Biochemist: A phenylalanine sits on a loop of our target, the DNA polymerase III chi subunit from Fluviicoccus, with a three-helix minibinder set against it.

The target sequence, possibly a single domain, is MTVSRASFYLLKQDSPERLMQTACRLAARAVAEGKTLFIQTRDEAQAAALDEWLWSFPAESFLPHQRIGVDDVLSAPVRFGPKSAAPFGDICLNVSSRPVEHPERYQRVLELFAPDDASRQAARQRWQNYKQLGFSLDHNEV

The starting binder is DEELERSFERALAAYRELVEAAIEDPEVEERVRKRQRKMLEKLDRLPEDKREEKRRKFERAVEEAEAKLAARREAARQ

A model of the two together, with the target as the first chain:
Amino acid sequence: MTVSRASFYLLKQDSPERLMQTACRLAARAVAEGKTLFIQTRDEAQAAALDEWLWSFPAESFLPHQRIGVDDVLSAPVRFGPKSAAPFGDICLNVSSRPVEHPERYQRVLELFAPDDASRQAARQRWQNYKQLGFSLDHNEV
Amino acid sequence: DEELERSFERALAAYRELVEAAIEDPEVEERVRKRQRKMLEKLDRLPEDKREEKRRKFERAVEEAEAKLAARREAARQ
């Protein structure tokens, strides 16, 4: 039994494109490893944008994905939205800058954050919360 | 190329699943049309040498879907 893990990814550039590309790359990796993934978005507008990115990137893959509340008929290994409709996912990928809901339910949480001061401060708060919950923590730059 | 084929087959299966849901619930038909549009757009972005067979296969699935939905509408009139 491994403890839950939270991995923080500092984006090298403060752009919506870098955020979305990184999210798609991490989602593709999770699916390639046979894992299911919930992507927590800030709001429905961010979910709609992510939907377009997942269709386009990676270019040579039909990454199966499902926008919660829109594509609920389907069953896909990548599901995303501002709120989870039910417990789902081996992994949670947080692109919302908000705390992950019920982070203890996932094997791993992936935290993306932008390099601006406000985003760094919000990420620091989430880091401390995971530490208090006993998560194993690491950080990366992307 | 094996990952591309595997992912395409999963996407095709998902499309067919959505069509079956639309047979049971006409409100789902717009989602079928949206997914069809997205699939064709994605296929057109593939390199030419990887596109033709998959596009043909998907277009056949679209024809099958249209036939199923048309049959459902006709049965509902009786």
């Amino acid at each position: 039994m491994t403890v839950s893990r939270a991995s923080f990814y500092l984006l090298k550039q403060d752009s919506p494109e870098r955020l979305m590309q990184t999210a798609c790359r991490l989602a593709a990796r999770a699916v390639a490893e046979g894992k299911t993934l919930f992507i927590q978005t800030r709001d429905e507008a961010q979910a709609a944008a992510l939907d377009e990115w997942l269709w386009s990137f990676p270019a040579e893959s039909f990454l199966p994905h499902q926008r919660i509340g829109v594509d609920d008929v389907l069953s896909a290994p990548v599901r995303f939205g501002p709120k989870s409709a039910a417990p789902f996912g081996d992994i949670c990928l947080n692109v919302s800058s908000r705390p992950v809901e019920h982070p203890e339910r996932y094997q791993r949480v992936l935290e993306l954050f932008a390099p601006d001061d406000a985003s760094r401060q919000a990420a620091r708060q989430r880091w401390q919360n995971y530490k208090q919950l006993g998560f194993s923590l690491d950080h990366n730059e992307v | 190329d094996e990952e591309l084929e595997r992912s395409f087959e999963r996407a095709l299966a998902a499309y067919r699943e959505l069509v079956e849901a639309a047979i049971e619930d006409p409100e789902v038909e717009e989602r079928v049309r949206k997914r069809q549009r997205k699939m064709l757009e994605k296929l057109d972005r593939l390199p030419e040498d990887k596109r033709e067979e998959k596009r043909r296969k998907f277009e056949r699935a679209v024809e099958e879907a249209e036939a199923k939905l048309a049959a459902r509408r006709e049965a509902a009139r009786q």

Structural biologist: That is the target's Phe62, and its Trp55 lies on a neighboring helix. Every structure and outcome here is computed, with no experiment behind it. Each candidate is compared with the incumbent, the best design so far.

Biochemist: What would you expect from Lys42 to Met, in the binder's second helix?

Structural biologist: Weaker binding, likely. Lys42 hydrogen-bonds to the target backbone at Trp55, Pro58, Ala59 and Ser61. Methionine still rests against Trp55 and Phe62, but has no amino group to make those bonds.

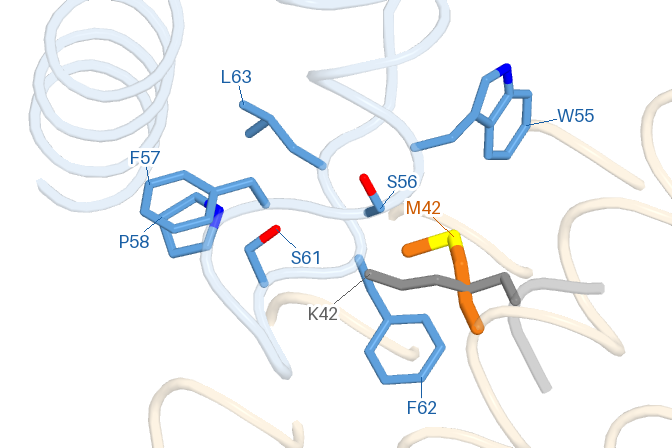
Lys42 to Met near the target's Trp55, Pro58, Ser61 and Phe62, with the old side chain gray, the new one orange and target residues blue. Each close-up shows one of several predicted models, with close polar atoms joined by dashes; a bond that most other predictions lack is treated as absent in the text.

Biochemist: How would Met39 to Tyr, in the same helix, change engagement?

Structural biologist: Predicted engagement is about the same. Both side chains lie against the target's Trp55 and Phe62, so the ring finds no new partner, and contacts elsewhere come and go. Met39 stays.

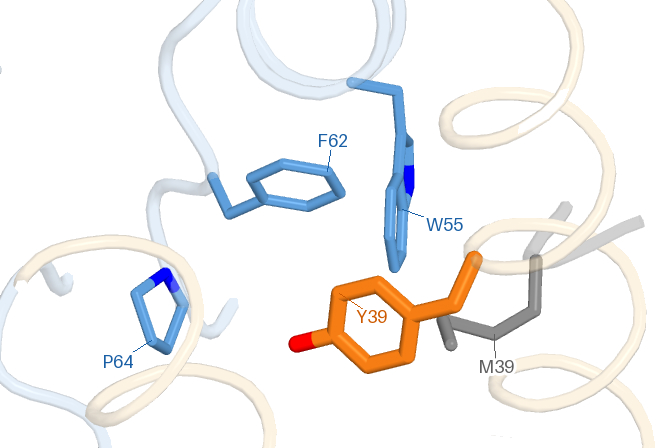
Met39 to Tyr beside the target's Trp55, Phe62 and Pro64.

Biochemist: How would binding shift with Arg45 to Tyr?

Structural biologist: It would likely weaken. Arg45, late in the second helix, donates a hydrogen bond to the target's Trp55 backbone and touches Ser56. Losing that bond may matter, but the candidate's placement is too uncertain to say what tyrosine does.

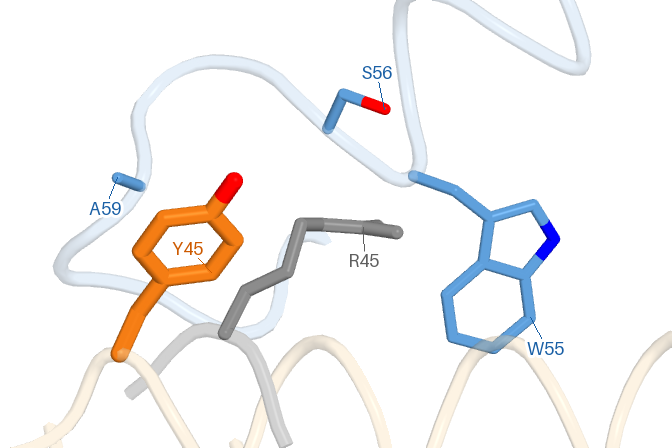
Arg45 to Tyr near the target's Trp55, Ser56 and Ala59.

Biochemist: What do you expect of Ser7 to Phe, in the first helix?

Structural biologist: Roughly unchanged binding, by prediction. Serine hydrogen-bonds to the target's Phe62 backbone. Phenylalanine gives that up and spreads over Val31, Phe62, Leu63 and Pro64. The trade seems even, and Ser7 remains.

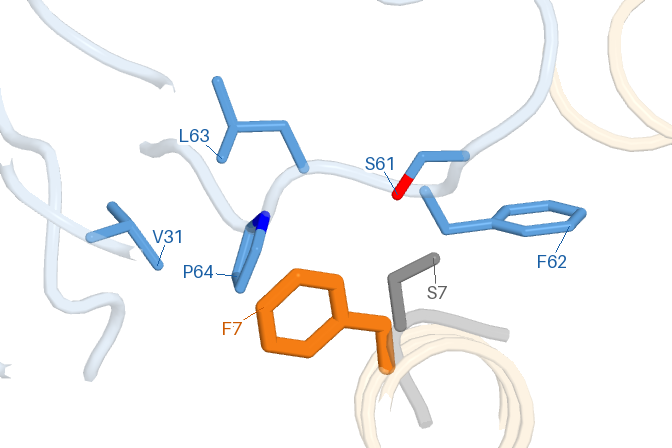
Ser7 to Phe among the target's Val31, Phe62, Leu63 and Pro64.

Biochemist: How does Leu4 to Trp, near that helix's start, affect engagement?

Structural biologist: It is predicted to weaken it. Tryptophan keeps leucine's contacts with the target's Glu60 and Phe62, even adding a bond to the Glu60 backbone. However, the binder's Lys50 loses its salt bridge to Glu60, and its Leu18 leaves Val73. The bulk may disturb the fit.

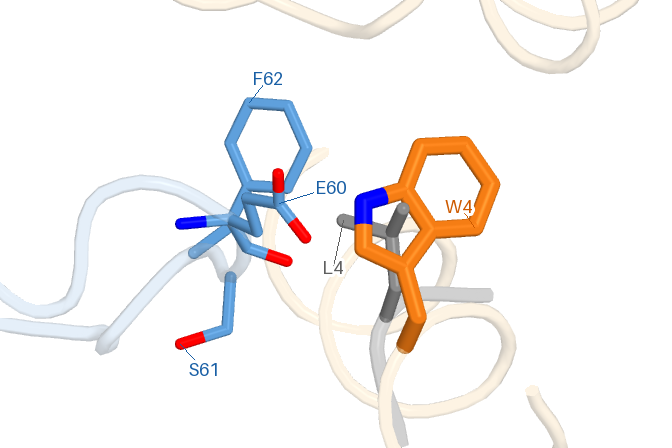
Leu4 to Trp beside the target's Glu60 and Phe62.

Biochemist: And if the binder takes on Lys38 to Gly?

Structural biologist: Binding would likely weaken. Lys38, in the second helix, pairs with the target's Glu52 and leans on Trp55. Glycine loses the salt bridge, hardly reaches the ring, and generally makes helices less stable.

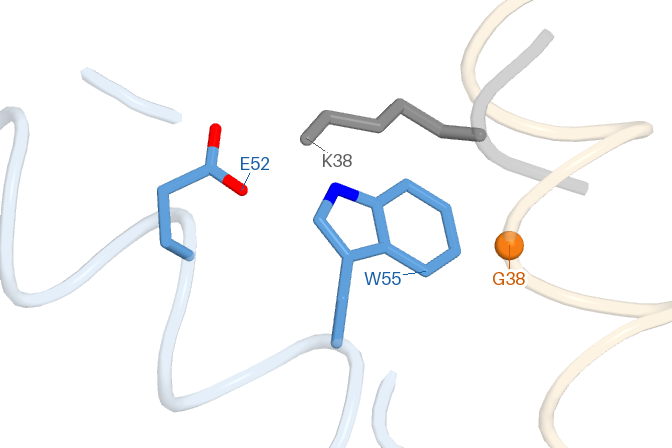
Lys38 to Gly opposite the target's Glu52 and Trp55.

Biochemist: What would you expect from Leu18 to Tyr, in the first helix?

Structural biologist: Stronger binding, probably. Leucine touches Val73 and Leu74 on a target loop. Tyrosine keeps both, reaches Asp71 and hydrogen-bonds to it. A ring with a polar tip seems to suit a greasy patch edged by an acid. This becomes the incumbent.

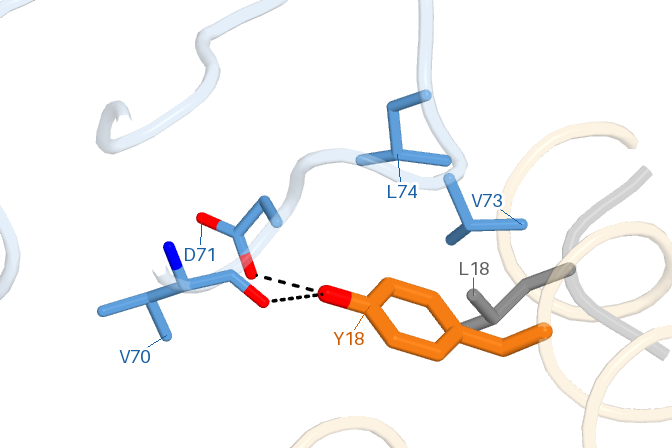
Leu18 to Tyr against the target's Asp71, Val73 and Leu74.

Biochemist: With Tyr18 in place, how would Lys42 to Met change engagement?

Structural biologist: It weakens it greatly in the prediction. Methionine again keeps the aromatic contacts and loses the bonds to the target backbone, here at Trp55, Pro58 and Ser61. The binder's Lys50 also parts from Glu60. Hydrophobic contact alone seems insufficient at this position.

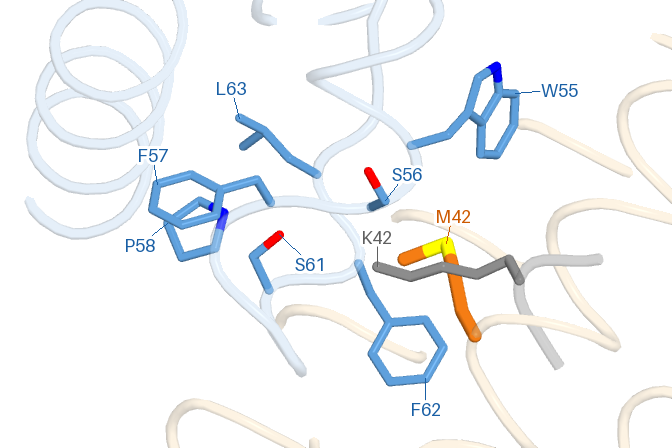
Lys42 to Met in the Tyr18 binder, near the target's Trp55, Pro58, Ser61 and Phe62.

Biochemist: How would binding shift with Phe8 to His?

Structural biologist: It would likely weaken sharply. The binder's Phe8, in the first helix, presses against the target's Phe62. A smaller, more polar ring may cover it poorly, though the candidate has no reliable docking geometry to confirm that.

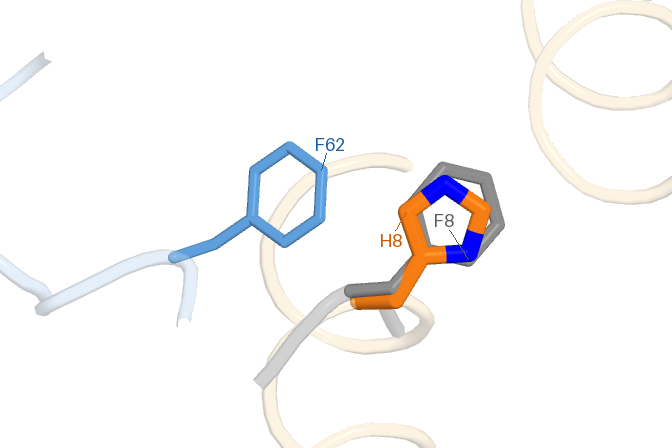
Phe8 to His beside the target's Phe62, with the variant laid onto the earlier design's pose.

Biochemist: What about Arg10 to Trp, further along that helix?

Structural biologist: Expect much stronger binding, probably. Arginine only grazes the target's Pro64, whereas tryptophan settles against Pro64 and Ala76. Its broad ring plausibly buries nonpolar surface that was going unused. The incumbent now carries Trp10 and Tyr18.

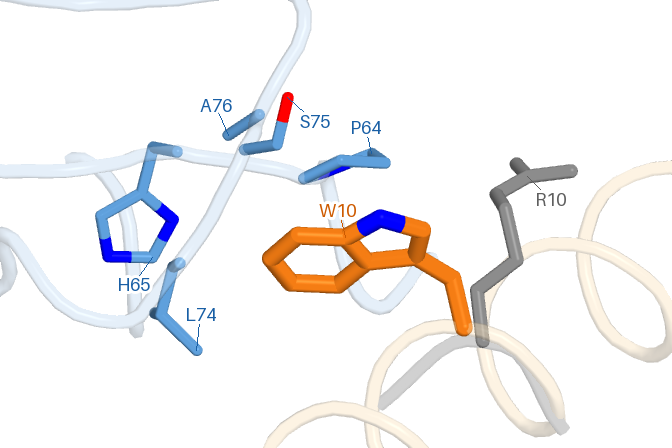
Arg10 to Trp near the target's Pro64 and Ala76.

Biochemist: How does Arg35 to Thr, in the second helix, change engagement?

Structural biologist: Modelled engagement is far weaker. In the incumbent, Arg35 lies against the target's Trp55 and forms a salt bridge with Asp71. Threonine still touches Trp55, but is short and uncharged, and the bridge disappears.

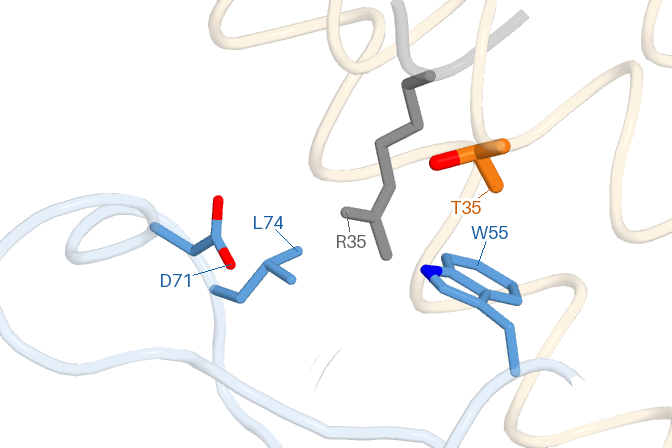
Arg35 to Thr near the target's Trp55, Asp71 and Leu74.

Biochemist: Where would Tyr18 to Trp take binding?

Structural biologist: It would likely weaken a great deal. Tryptophan keeps the target's Leu74 and bonds to the Ser75 backbone, but abandons Val73 and the hydrogen bond to Asp71. I infer that tyrosine's shape and hydroxyl count for more than ring size.

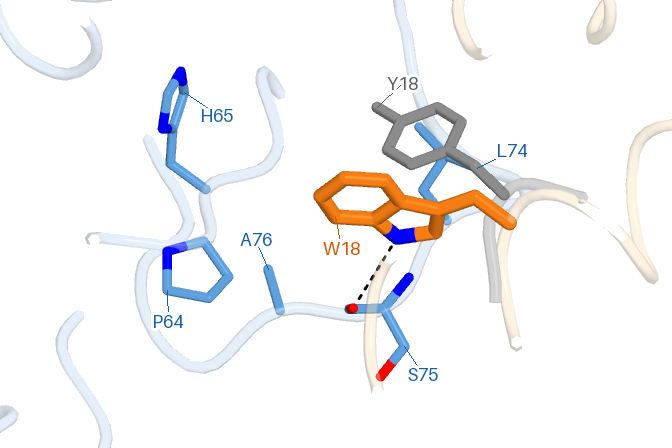
Tyr18 to Trp near the target's Leu74 and Ser75, with the old binder laid onto the new pose.

Biochemist: What would you expect from Glu17 to Asn, next door?

Structural biologist: Roughly unchanged binding is predicted. Either side chain merely brushes the target's Val73 and Leu74, so little is at stake in this design. Glu17 stays.

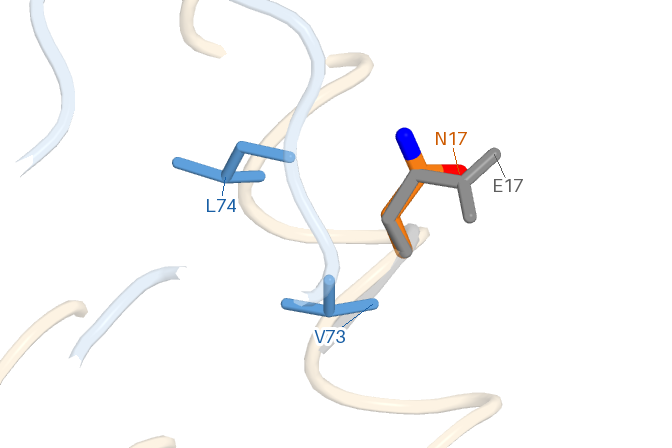
Glu17 to Asn near the target's Val73 and Leu74.

Biochemist: How would Lys42 to Asp alter engagement?

Structural biologist: It is computed to weaken it severely. Aspartate keeps only the target's Phe62, losing Trp55 and all the backbone bonds. The binder shifts, taking its Trp10 off Pro64 and Ala76. Backbone carbonyls presumably welcome a positive donor here, and a short acid offers the opposite.

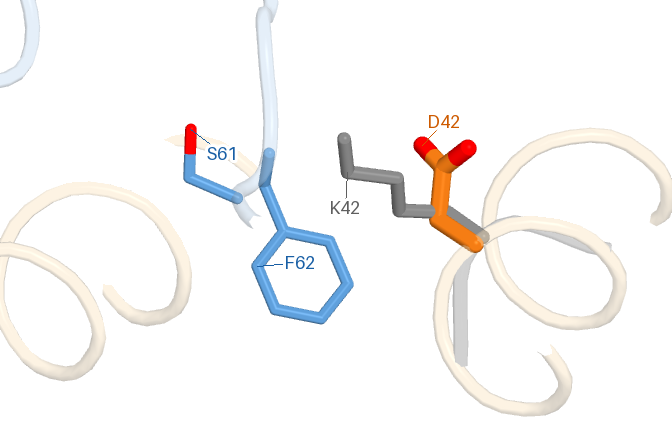
Lys42 to Asp near the target's Ser61 and Phe62, with the old binder laid onto the new pose.

Biochemist: How would binding shift with Ala14 to Leu, in the first helix?

Structural biologist: It would probably strengthen. Alanine touches the target's Leu74, while leucine reaches Pro64 and Ala76. The binder's Trp10 trades Ala76 for Pro77, and its Glu17 now hydrogen-bonds to Ser75. The larger side chain appears to fill out the nonpolar patch. Leu14 joins the incumbent.

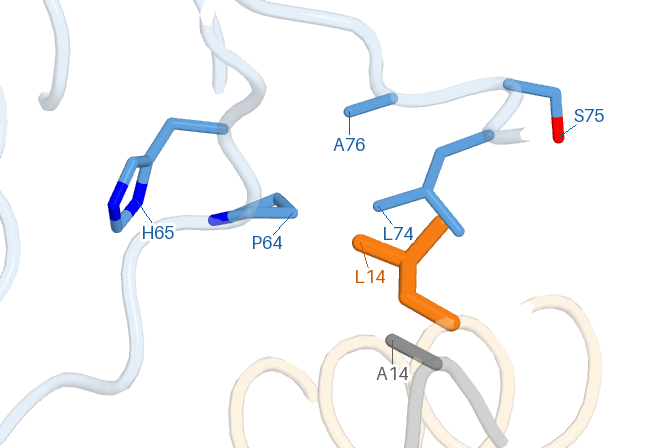
Ala14 to Leu near the target's Pro64, Leu74 and Ala76.

Biochemist: What do you expect of Arg35 to Phe?

Structural biologist: Weaker binding, likely. Arg35 by now touches the target's Trp55 and Leu74, bonds to the His65 backbone and pairs with Asp71. Phenylalanine retains only Trp55. As with threonine, the missing charge and reach are the likely cost.

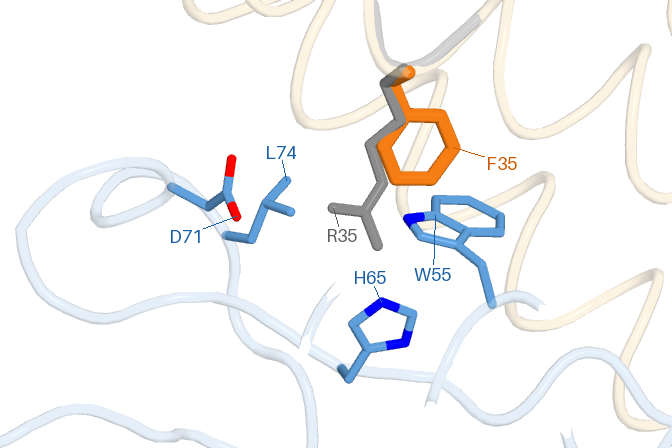
Arg35 to Phe among the target's Trp55, His65, Asp71 and Leu74.

Biochemist: How does Pro47 to His, in the loop after the second helix, affect engagement?

Structural biologist: It leaves predicted engagement about level. Proline rests on the target's Glu60 and histidine scarcely meets it, suggesting that this contact contributes little. Pro47 is retained.

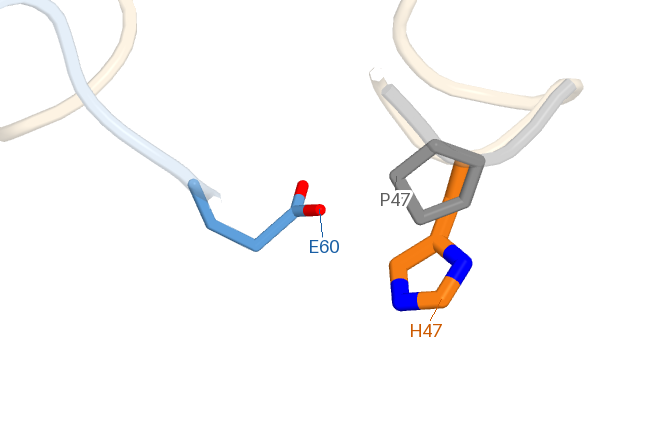
Pro47 to His beside the target's Glu60.

Biochemist: And if the binder takes on Ala21 to Trp, in the first helix?

Structural biologist: Binding would likely weaken. Both residues touch the target's Val73, and tryptophan adds a hydrogen bond to its backbone. The contacts don't account for the decline.

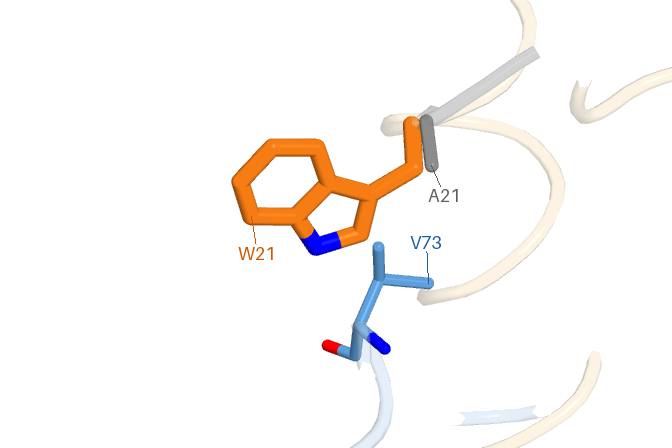
Ala21 to Trp beside the target's Val73.

Biochemist: What would you expect from Leu4 to Glu?

Structural biologist: Roughly unchanged binding, by prediction. Glutamate loses the target's Phe62 and puts a like charge near Glu60, while the binder's Lys54 gains contact with Phe62, perhaps compensating. Leu4 stays.

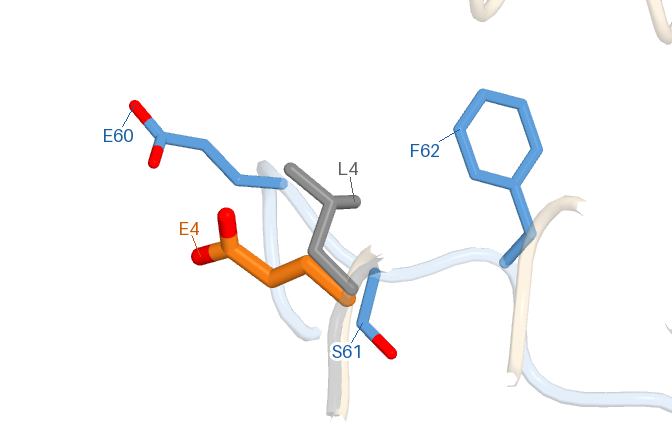
Leu4 to Glu near the target's Glu60 and Phe62.

Biochemist: Which design comes out best overall?

Structural biologist: The one with three replacements, Leu18 to Tyr, Arg10 to Trp and Ala14 to Leu. Its predicted binding is far better than the starting binder's, and its interface is modelled with confidence.

Its sequence is DEELERSFEWALALYREYVEAAIEDPEVEERVRKRQRKMLEKLDRLPEDKREEKRRKFERAVEEAEAKLAARREAARQ

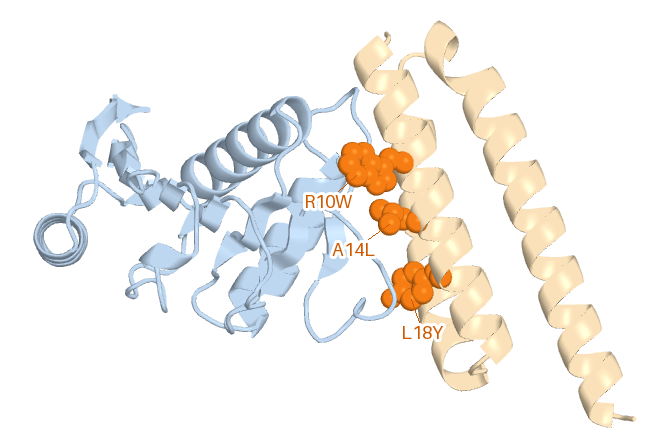
The whole final complex, with the target pale blue, the binder pale orange and the side chains that differ from the start as orange spheres.

Biochemist: So what does this target want from a binder?

Structural biologist: The predictions favor nonpolar cover combined with well-placed hydrogen-bond donors. The binder's Phe8, Met39 and their neighbors surround the target's Phe62. Trp10 and Leu14 supply hydrophobic bulk over the target's Pro64, Ala76 and Pro77, while Tyr18 covers Val73 and Leu74 and offers its hydroxyl to Asp71.

Along the binder's second helix, they favor long, positive side chains: Lys42 and Arg45 for the target backbone in and beside the Phe62 loop, Lys38 for Glu52, and Arg35 for Asp71. Avoid trading these for neutral or acidic residues, putting histidine at binder position 8, or placing tryptophan at 4, 18 or 21. Binder positions 7, 17, 39 and 47 each tolerate the one alternative tried, with no predicted gain.